# A nanobody against an archaeal NrdH-redoxin

The starting design is a 121-residue nanobody that sits across a helix and neighbouring loops of NrdH-redoxin from a Candidatus Diapherotrites archaeon. All structures and outcomes here are predictions, not measurements.

Target: MGAIVYSIPNCAKCRAAKALLKRLGVEYEEFDVMADKEKAKEMVEKRRAVRTEDSKEVSLPVLDINGIIVEGFDRAKIEEAVKNTT

Starting design: EVQLVESGGGLVQAGGFLRLSCELRGSSSPLLFFAWFRQAPGKEREFVAGMDGSTKYAEFVKGRFTISRDNAKSTVYLQMSSLKPEDTAIYFCARYDDVGDIRDGDDADYWGRGTQVTVSS

In silico complex, binder last:
Amino acid sequence: MGAIVYSIPNCAKCRAAKALLKRLGVEYEEFDVMADKEKAKEMVEKRRAVRTEDSKEVSLPVLDINGIIVEGFDRAKIEEAVKNTT
Amino acid sequence: EVQLVESGGGLVQAGGFLRLSCELRGSSSPLLFFAWFRQAPGKEREFVAGMDGSTKYAEFVKGRFTISRDNAKSTVYLQMSSLKPEDTAIYFCARYDDVGDIRDGDDADYWGRGTQVTVSS
């Protein structure tokens, strides 16, 4: 199972995350959460499931790496999630 | 700390044009889903236009208003043309962080303070 990238247009951190996934050999699907309401809902629900704070604010991108949710561009967390799924 | 700041309102003659702006401040999160509402004196607040994956307009707009966004400036716009006296109202920007109906102001998570639009005959 691969990865899902929840992103928006013109997002430098989103581009960085996709580039890292490519470098690590991880195939991914990308969804524009400004254009796709159902994927935005999916992203919000996944992010809320892993947060301990009550804030509704979203740090993009949101990544689902085989069930491991990473919010924002965090190279160490992305690499760890990939290692745990391969 | 999250603030929505509307601007661009004013007094304009019927048939005129205005461009309203709504700037998101105090947040690094983007404006994903948003809407413009308006409220005339003595009336309930009503939906004007918004984006939630698709662009939506109230029927009374009839092509006179256009919404757009500039993500680099964290700003959304309402371009108003062919203005009529019945468009006179305070215009509010609303932000939606959860799934909801952008036509329903009760689903909004944040509101601006509004900007006054007055259209004279």

Residues are numbered sequentially along each chain, without an antibody numbering scheme. In CDR1, Ser27 and Ser29 hydrogen-bond to the target's Glu57 and Val58 backbone, respectively, while Pro30, Leu32 and Phe33 cover a largely nonpolar surface around the target's Ile8 and Met34. Asp52 of CDR2 pairs with target Lys37, and an aspartate-rich CDR3 faces target Lys37, Lys41, Arg48 and Lys56. This design is the first lead.

## 1. Asp98→Trp and Asp109→Asn

This CDR3 mutant is predicted to be strongly deleterious, and no reliable complex emerges. In the current lead, both aspartates form salt bridges with target Lys56, and Asp98 also pairs with target Arg48. Neither replacement is charged, so lost charge complementarity is a plausible cause, as is tryptophan's bulk.

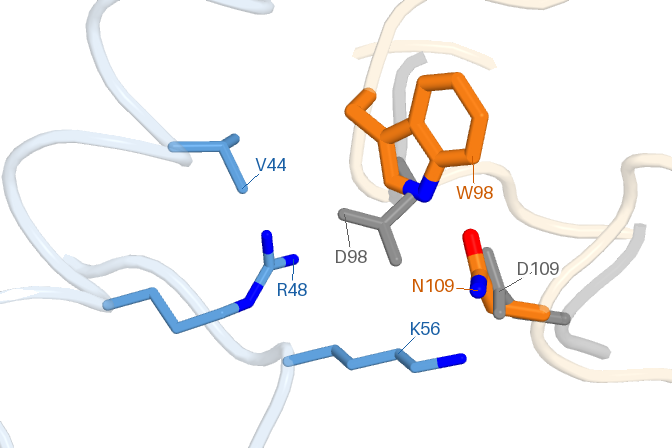
Asp98→Trp and Asp109→Asn near target Arg48 and Lys56, with old side chains gray, new ones orange and target residues blue. Only one of the repeated predictions is pictured each time, with dashes for its possible hydrogen bonds; the text counts only contacts that most of the models share.

## 2. Gly26→Asn and Pro30→Glu

With these CDR1 edits, the mutant scores far below the current lead, and its placement is uncertain. Gly26 only grazes target Glu57, whereas Pro30 rests on target Ile8 and Leu60. A carboxylate probably suits that nonpolar patch poorly, though losing glycine's backbone freedom could also matter.

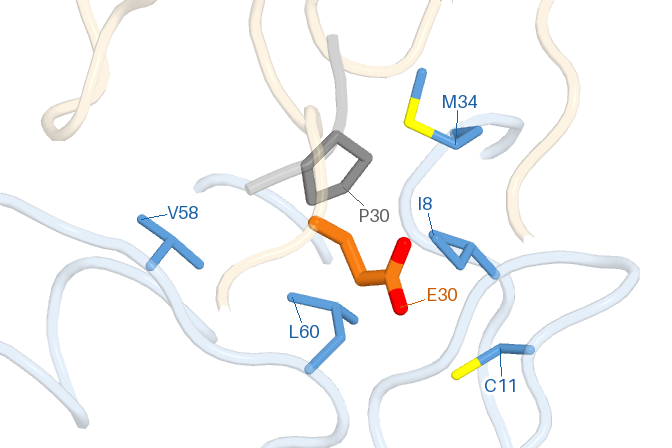
Pro30→Glu beside target Ile8, Val58 and Leu60.

## 3. Asp98→Gly and Gly100→Gln

The pair is predicted to be highly deleterious, leaving no dependable binding mode. Glycine cannot make Asp98's salt bridges to target Arg48 and Lys56. Glutamine adds a side chain where the Gly100 backbone hydrogen-bonds to target Lys37. Either change could unsettle CDR3.

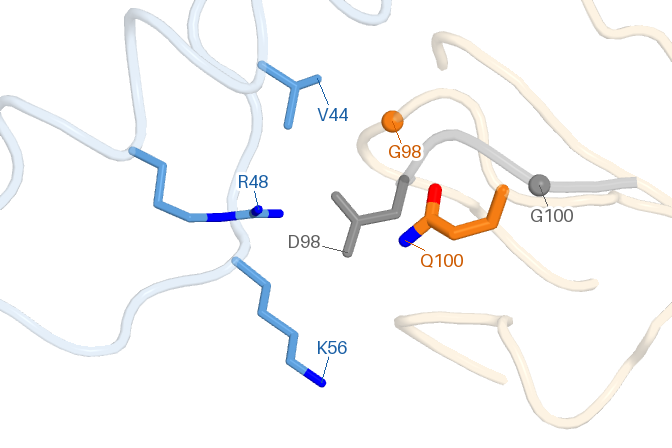
Asp98→Gly and Gly100→Gln, shown with target Val44, Arg48 and Lys56.

## 4. Asp97→Ile and Gly100→Asp

This mutant scores above the current lead and replaces it. Asp97 lay against target Lys56 without a salt bridge; Ile97 instead meets target Val44 and Val58, a natural setting for a branched hydrocarbon. Asp100 keeps the backbone hydrogen bond to target Lys37 and adds a salt bridge to target Lys41.

Elsewhere, the binder's Ser29 gains a hydrogen bond to target Glu57, while its Gly53 loses one to the target's Met34 backbone. Both edits look chemically favorable, but their shares cannot be separated.

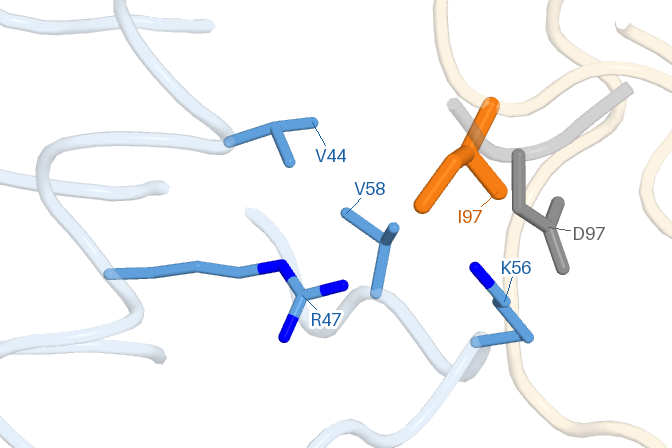
Asp97→Ile among target Val44, Arg47, Lys56 and Val58.

## 5. Asp98→Ala and Val99→Trp

A strongly deleterious effect is predicted for these edits, with no trustworthy docking. In the current lead, Asp98 lies against target Lys41 and Val44, and Val99 against target Lys37. Alanine removes a negative charge beside the lysines, and tryptophan may crowd the helix.

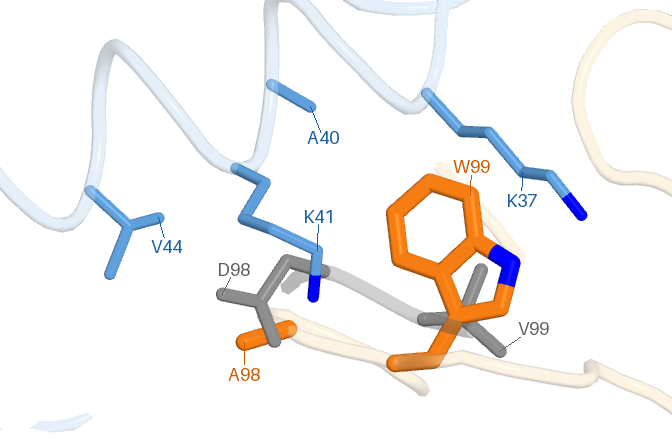
Asp98→Ala and Val99→Trp, laid onto the earlier design's pose, by target Lys37, Lys41 and Val44.

## 6. Pro30→Leu

The mutant scores below the current lead. Leucine extends proline's contact with target Ile8 to Val58 and Leu60, but the binder's Ser27 and Ser29 lose their hydrogen bonds to target Glu57 and the Val58 backbone. Leucine seems to shift CDR1, gaining nonpolar contact at too high a price in polar bonds.

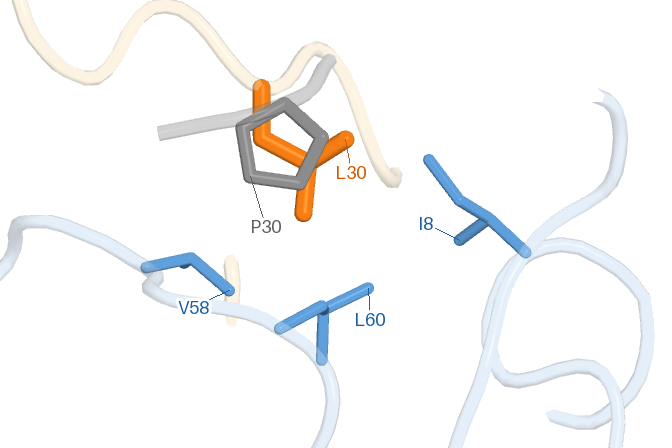
Pro30→Leu against target Ile8, Val58 and Leu60.

## 7. Phe33→Leu and Asp100→Pro

Together, these edits score far below the current lead and give no credible complex. Phe33 spans target Met34, Lys37 and Ala40, which leucine may cover less well. Proline cannot form Asp100's salt bridge to target Lys41, and it constrains a backbone that hydrogen-bonds to target Lys37.

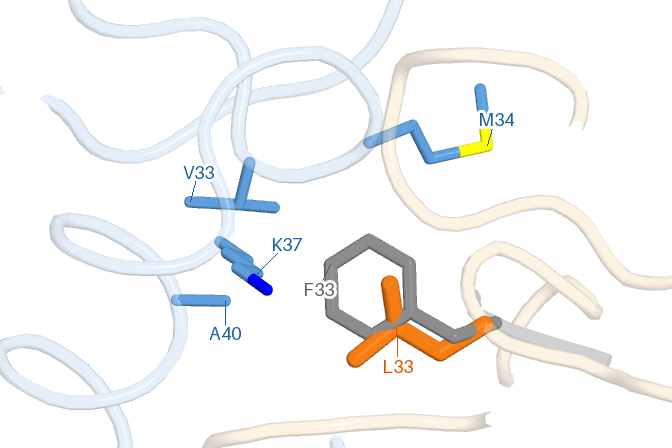
Phe33→Leu, laid onto the earlier design's pose, facing target Met34, Lys37 and Ala40.

## 8. Ser27→Tyr and Tyr110→Trp

This combination is predicted to be deleterious. Tyr27 only brushes target Glu57, losing serine's hydrogen bond, and the CDR3 ring at 110 moves from target Lys56 to Glu57. The binder's Arg95 gains a salt bridge to Glu57 but gives up its hydrogen bond to the Lys56 backbone. Binder Leu32 and Ile97 also lose target Val58 and Val44, respectively. The new ion pair apparently fails to offset these losses.

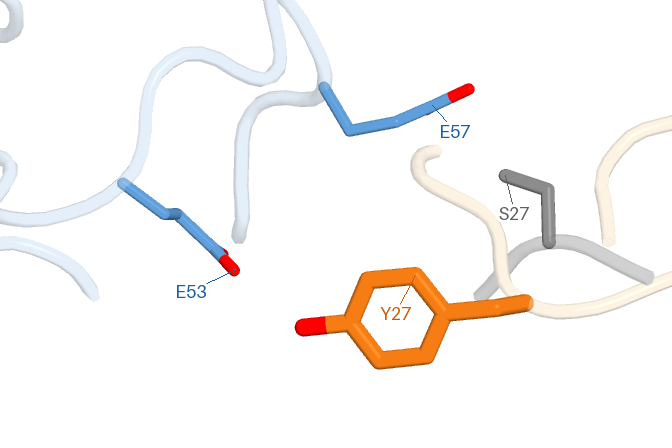
Ser27→Tyr near target Glu53 and Glu57.

## 9. Pro30→Asn and Phe33→Arg

The mutant falls far below the current lead, with no well-defined orientation. Pro30 touches target Ile8, and Phe33 covers target Met34, Lys37 and Ala40. Both nonpolar contacts are handed to polar side chains, and arginine may also be repelled by Lys37.

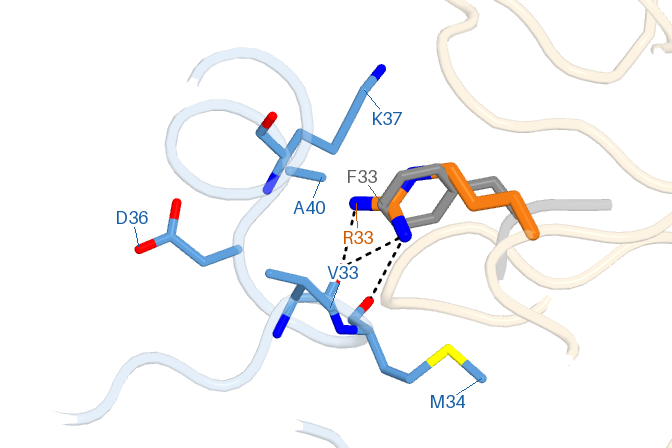
Phe33→Arg beside target Met34, Asp36, Lys37 and Ala40.

## 10. Tyr96→Phe and Tyr110→Trp

These CDR3 edits are predicted to be beneficial, and the mutant becomes the current lead. Neither ring at 96 has a lasting target contact. Trp110 keeps tyrosine's contact with target Lys56 and extends to Glu57, its broad indole suiting their long side chains. The binder's Asp98 gains a salt bridge to target Lys41, while its Ser29 exchanges a hydrogen bond to target Glu57 for simple packing.

Trp110 also appeared in mutant 8, so Tyr27 may have been the liability there, although an indirect benefit from Phe96 here is also possible.

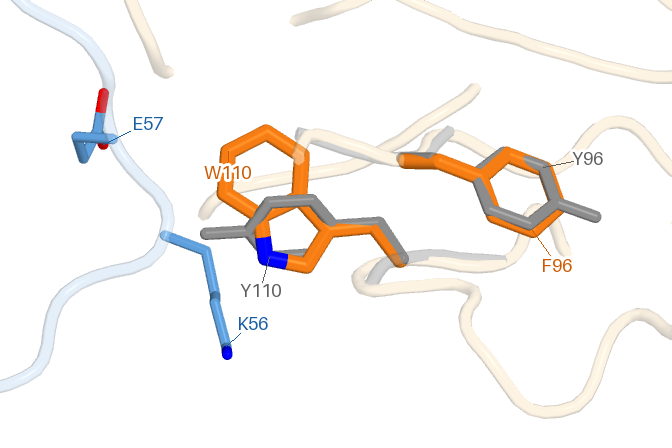
Tyr110→Trp and Tyr96→Phe, shown with target Lys56 and Glu57.

## 11. Phe33→Trp

This single edit is predicted to be strongly deleterious. Phenylalanine touches target Val33, Met34, Lys37 and Ala40; tryptophan keeps only Lys37 and Ala40. The binder's Asp98 also loses its salt bridge to target Lys41. The larger ring covers less of the site, suggesting that shape matters more here than size.

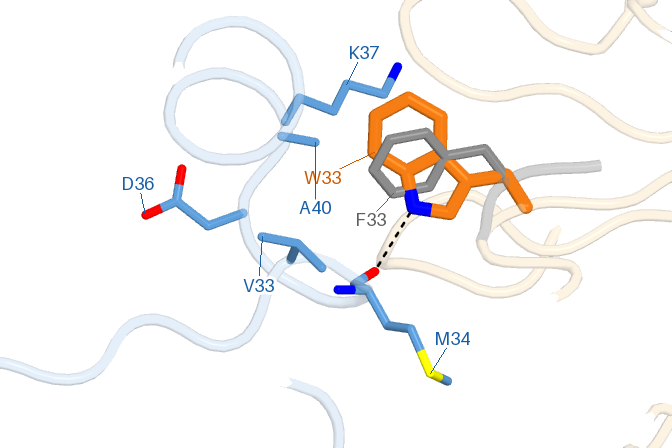
Phe33→Trp by target Val33, Met34, Lys37 and Ala40.

## 12. Val99→Glu and Trp110→Tyr

The resulting mutant scores far below the current lead and cannot be placed reliably. Val99 lightly touches target Lys37 and Lys41, while Trp110 lies on target Lys56 and Glu57. Earlier leads docked with Tyr110, so suspicion falls on Glu99, despite the nearby lysines. Placed between the binder's Asp98 and Asp100, it may concentrate too much negative charge.

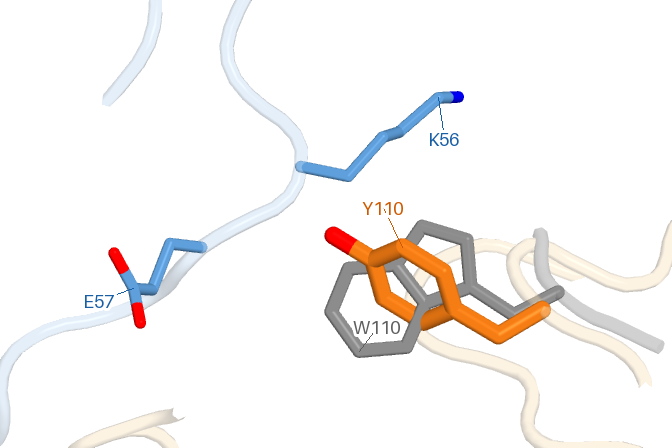
Trp110→Tyr next to target Lys56 and Glu57.

## 13. Pro30→Ile and Gly53→Pro

The predicted effect is neutral, and the current lead stays. Ile30 retains proline's contacts with target Ile8 and Val58 and adds Met34. In CDR2, Pro53 rests on target Ala35, which glycine only skimmed, and the binder's Leu32 settles against target Val33 and Met34. The contacts do not explain why this extra packing brings no gain.

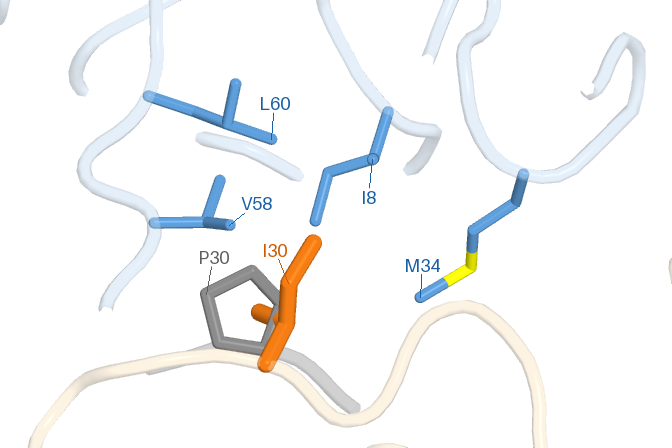
Pro30→Ile among target Ile8, Met34, Val58 and Leu60.

## 14. Ile97→Gly and Asp100→Gly

This double glycine mutant scores below the current lead. Ile97's packing on target Val44, Lys56 and Val58 dwindles to glancing contact, and Gly100 lacks Asp100's bonds to target Lys37 and Lys41. The binder's Asp98 also switches its salt bridge from target Lys41 to Arg47. The result supports the value of the pair introduced in mutant 4, again without separating them.

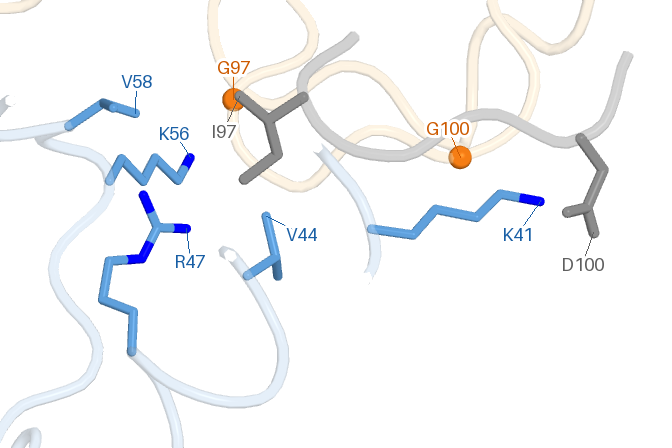
Ile97→Gly and Asp100→Gly near target Lys41, Val44, Lys56 and Val58.

## 15. Phe34→Val

This CDR1 edit is predicted to be beneficial and is carried forward into the current lead. Neither side chain makes a persistent target contact, so the interface offers no explanation. Valine may alter the nanobody's own packing behind the neighbouring Phe33, but that is conjecture.

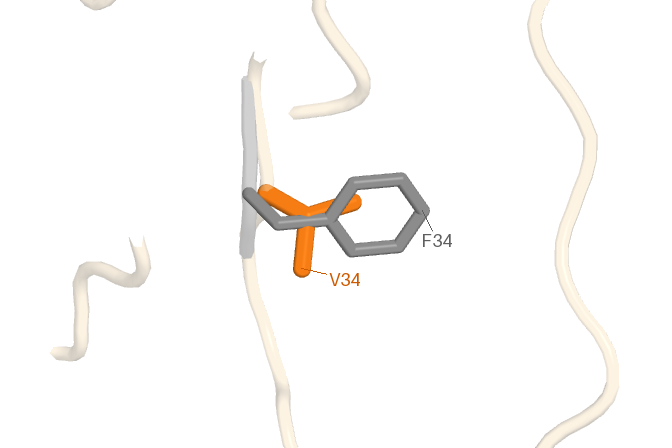
Phe34→Val in the binder, with no target residue close enough to be drawn.

## 16. Leu32→Phe

The mutant scores about level with the current lead, which is retained. Phenylalanine turns leucine's faint contacts with target Val33, Met43 and Val58 into firm ones, and the binder's Asp98 gains a salt bridge to target Arg48. However, binder Pro30 and Ile97 both lose target Val58, and Ile97 also loses target Lys56. Gains and losses appear to cancel.

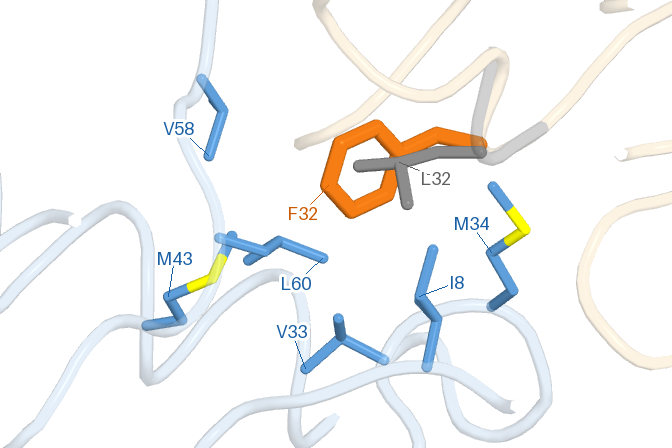
Leu32→Phe among target Val33, Met43 and Val58.

## 17. Phe33→Gly and Gly53→Tyr

These edits are predicted to be severely deleterious, and no convincing complex forms. Glycine removes the ring covering target Met34, Lys37 and Ala40, while tyrosine adds bulk where Gly53 skims target Met34 and Ala35. Given mutant 11, losing Phe33 is a likely contributor.

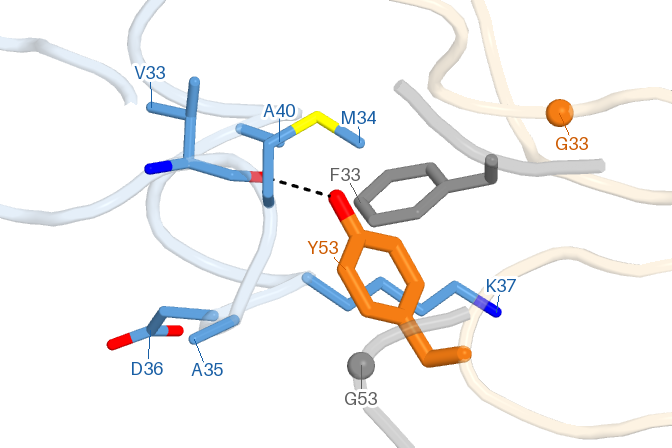
Gly53→Tyr and Phe33→Gly around target Met34, Ala35, Lys37 and Ala40.

## 18. Ser29→Tyr and Val99→Glu

Here the mutant scores far below the current lead, with its position unresolved. Ser29 nestles against target Glu57 and hydrogen-bonds to the target's Val58 backbone, a close approach that tyrosine is unlikely to reproduce. Glu99 replaces a valine lightly touching target Lys37 and Lys41, as in mutant 12, so either edit may be responsible.

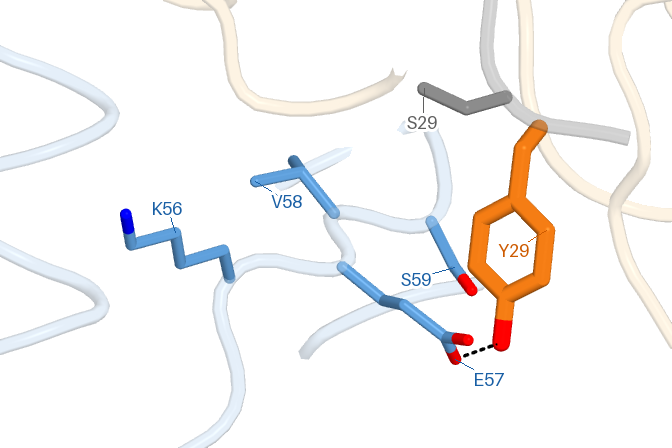
Ser29→Tyr alongside target Lys56, Glu57 and Val58.

## The final design and the target's preferences

The best design is mutant 15, which carries Phe34→Val, Tyr96→Phe, Asp97→Ile, Gly100→Asp and Tyr110→Trp. It scores far above the starting design, although its predicted interface is only moderately confident.

Final design: EVQLVESGGGLVQAGGFLRLSCELRGSSSPLLFVAWFRQAPGKEREFVAGMDGSTKYAEFVKGRFTISRDNAKSTVYLQMSSLKPEDTAIYFCARFIDVDDIRDGDDADWWGRGTQVTVSS

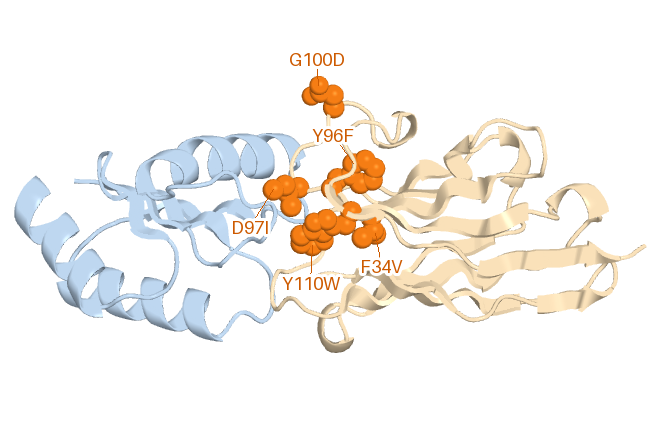
The final complex, with the target pale blue, the binder pale orange and side chains that differ from the start as orange spheres.

The predictions favor well-fitted nonpolar side chains flanked by acidic ones. The binder's Phe33 covers target Met34, Lys37 and Ala40, and every mutant replacing it fares much worse, though only tryptophan is tried alone. Binder Ile97 suits target Val44 and Val58, and Trp110 spans target Lys56 and Glu57. At binder position 30, proline is favored, with isoleucine tolerated alongside Pro53.

The target's lysines call for aspartates: binder Asp52 for Lys37, Asp98 and Asp100 for Lys41, and Asp109 beside Lys56. The target's 56–58 loop is held by hydrogen bonds from the binder's small Ser27 and Ser29 and from Arg95. Away from the interface, valine is preferred to phenylalanine at binder position 34.

The predictions argue against leucine at binder position 30 and tryptophan at 33. Less directly, because these edits come in pairs, they disfavor polar side chains at 30 and 33, tyrosine at 27 or 29, removal of Asp98, and glutamate or tryptophan at 99. Added packing is best avoided where it costs the contacts already holding the loops in place.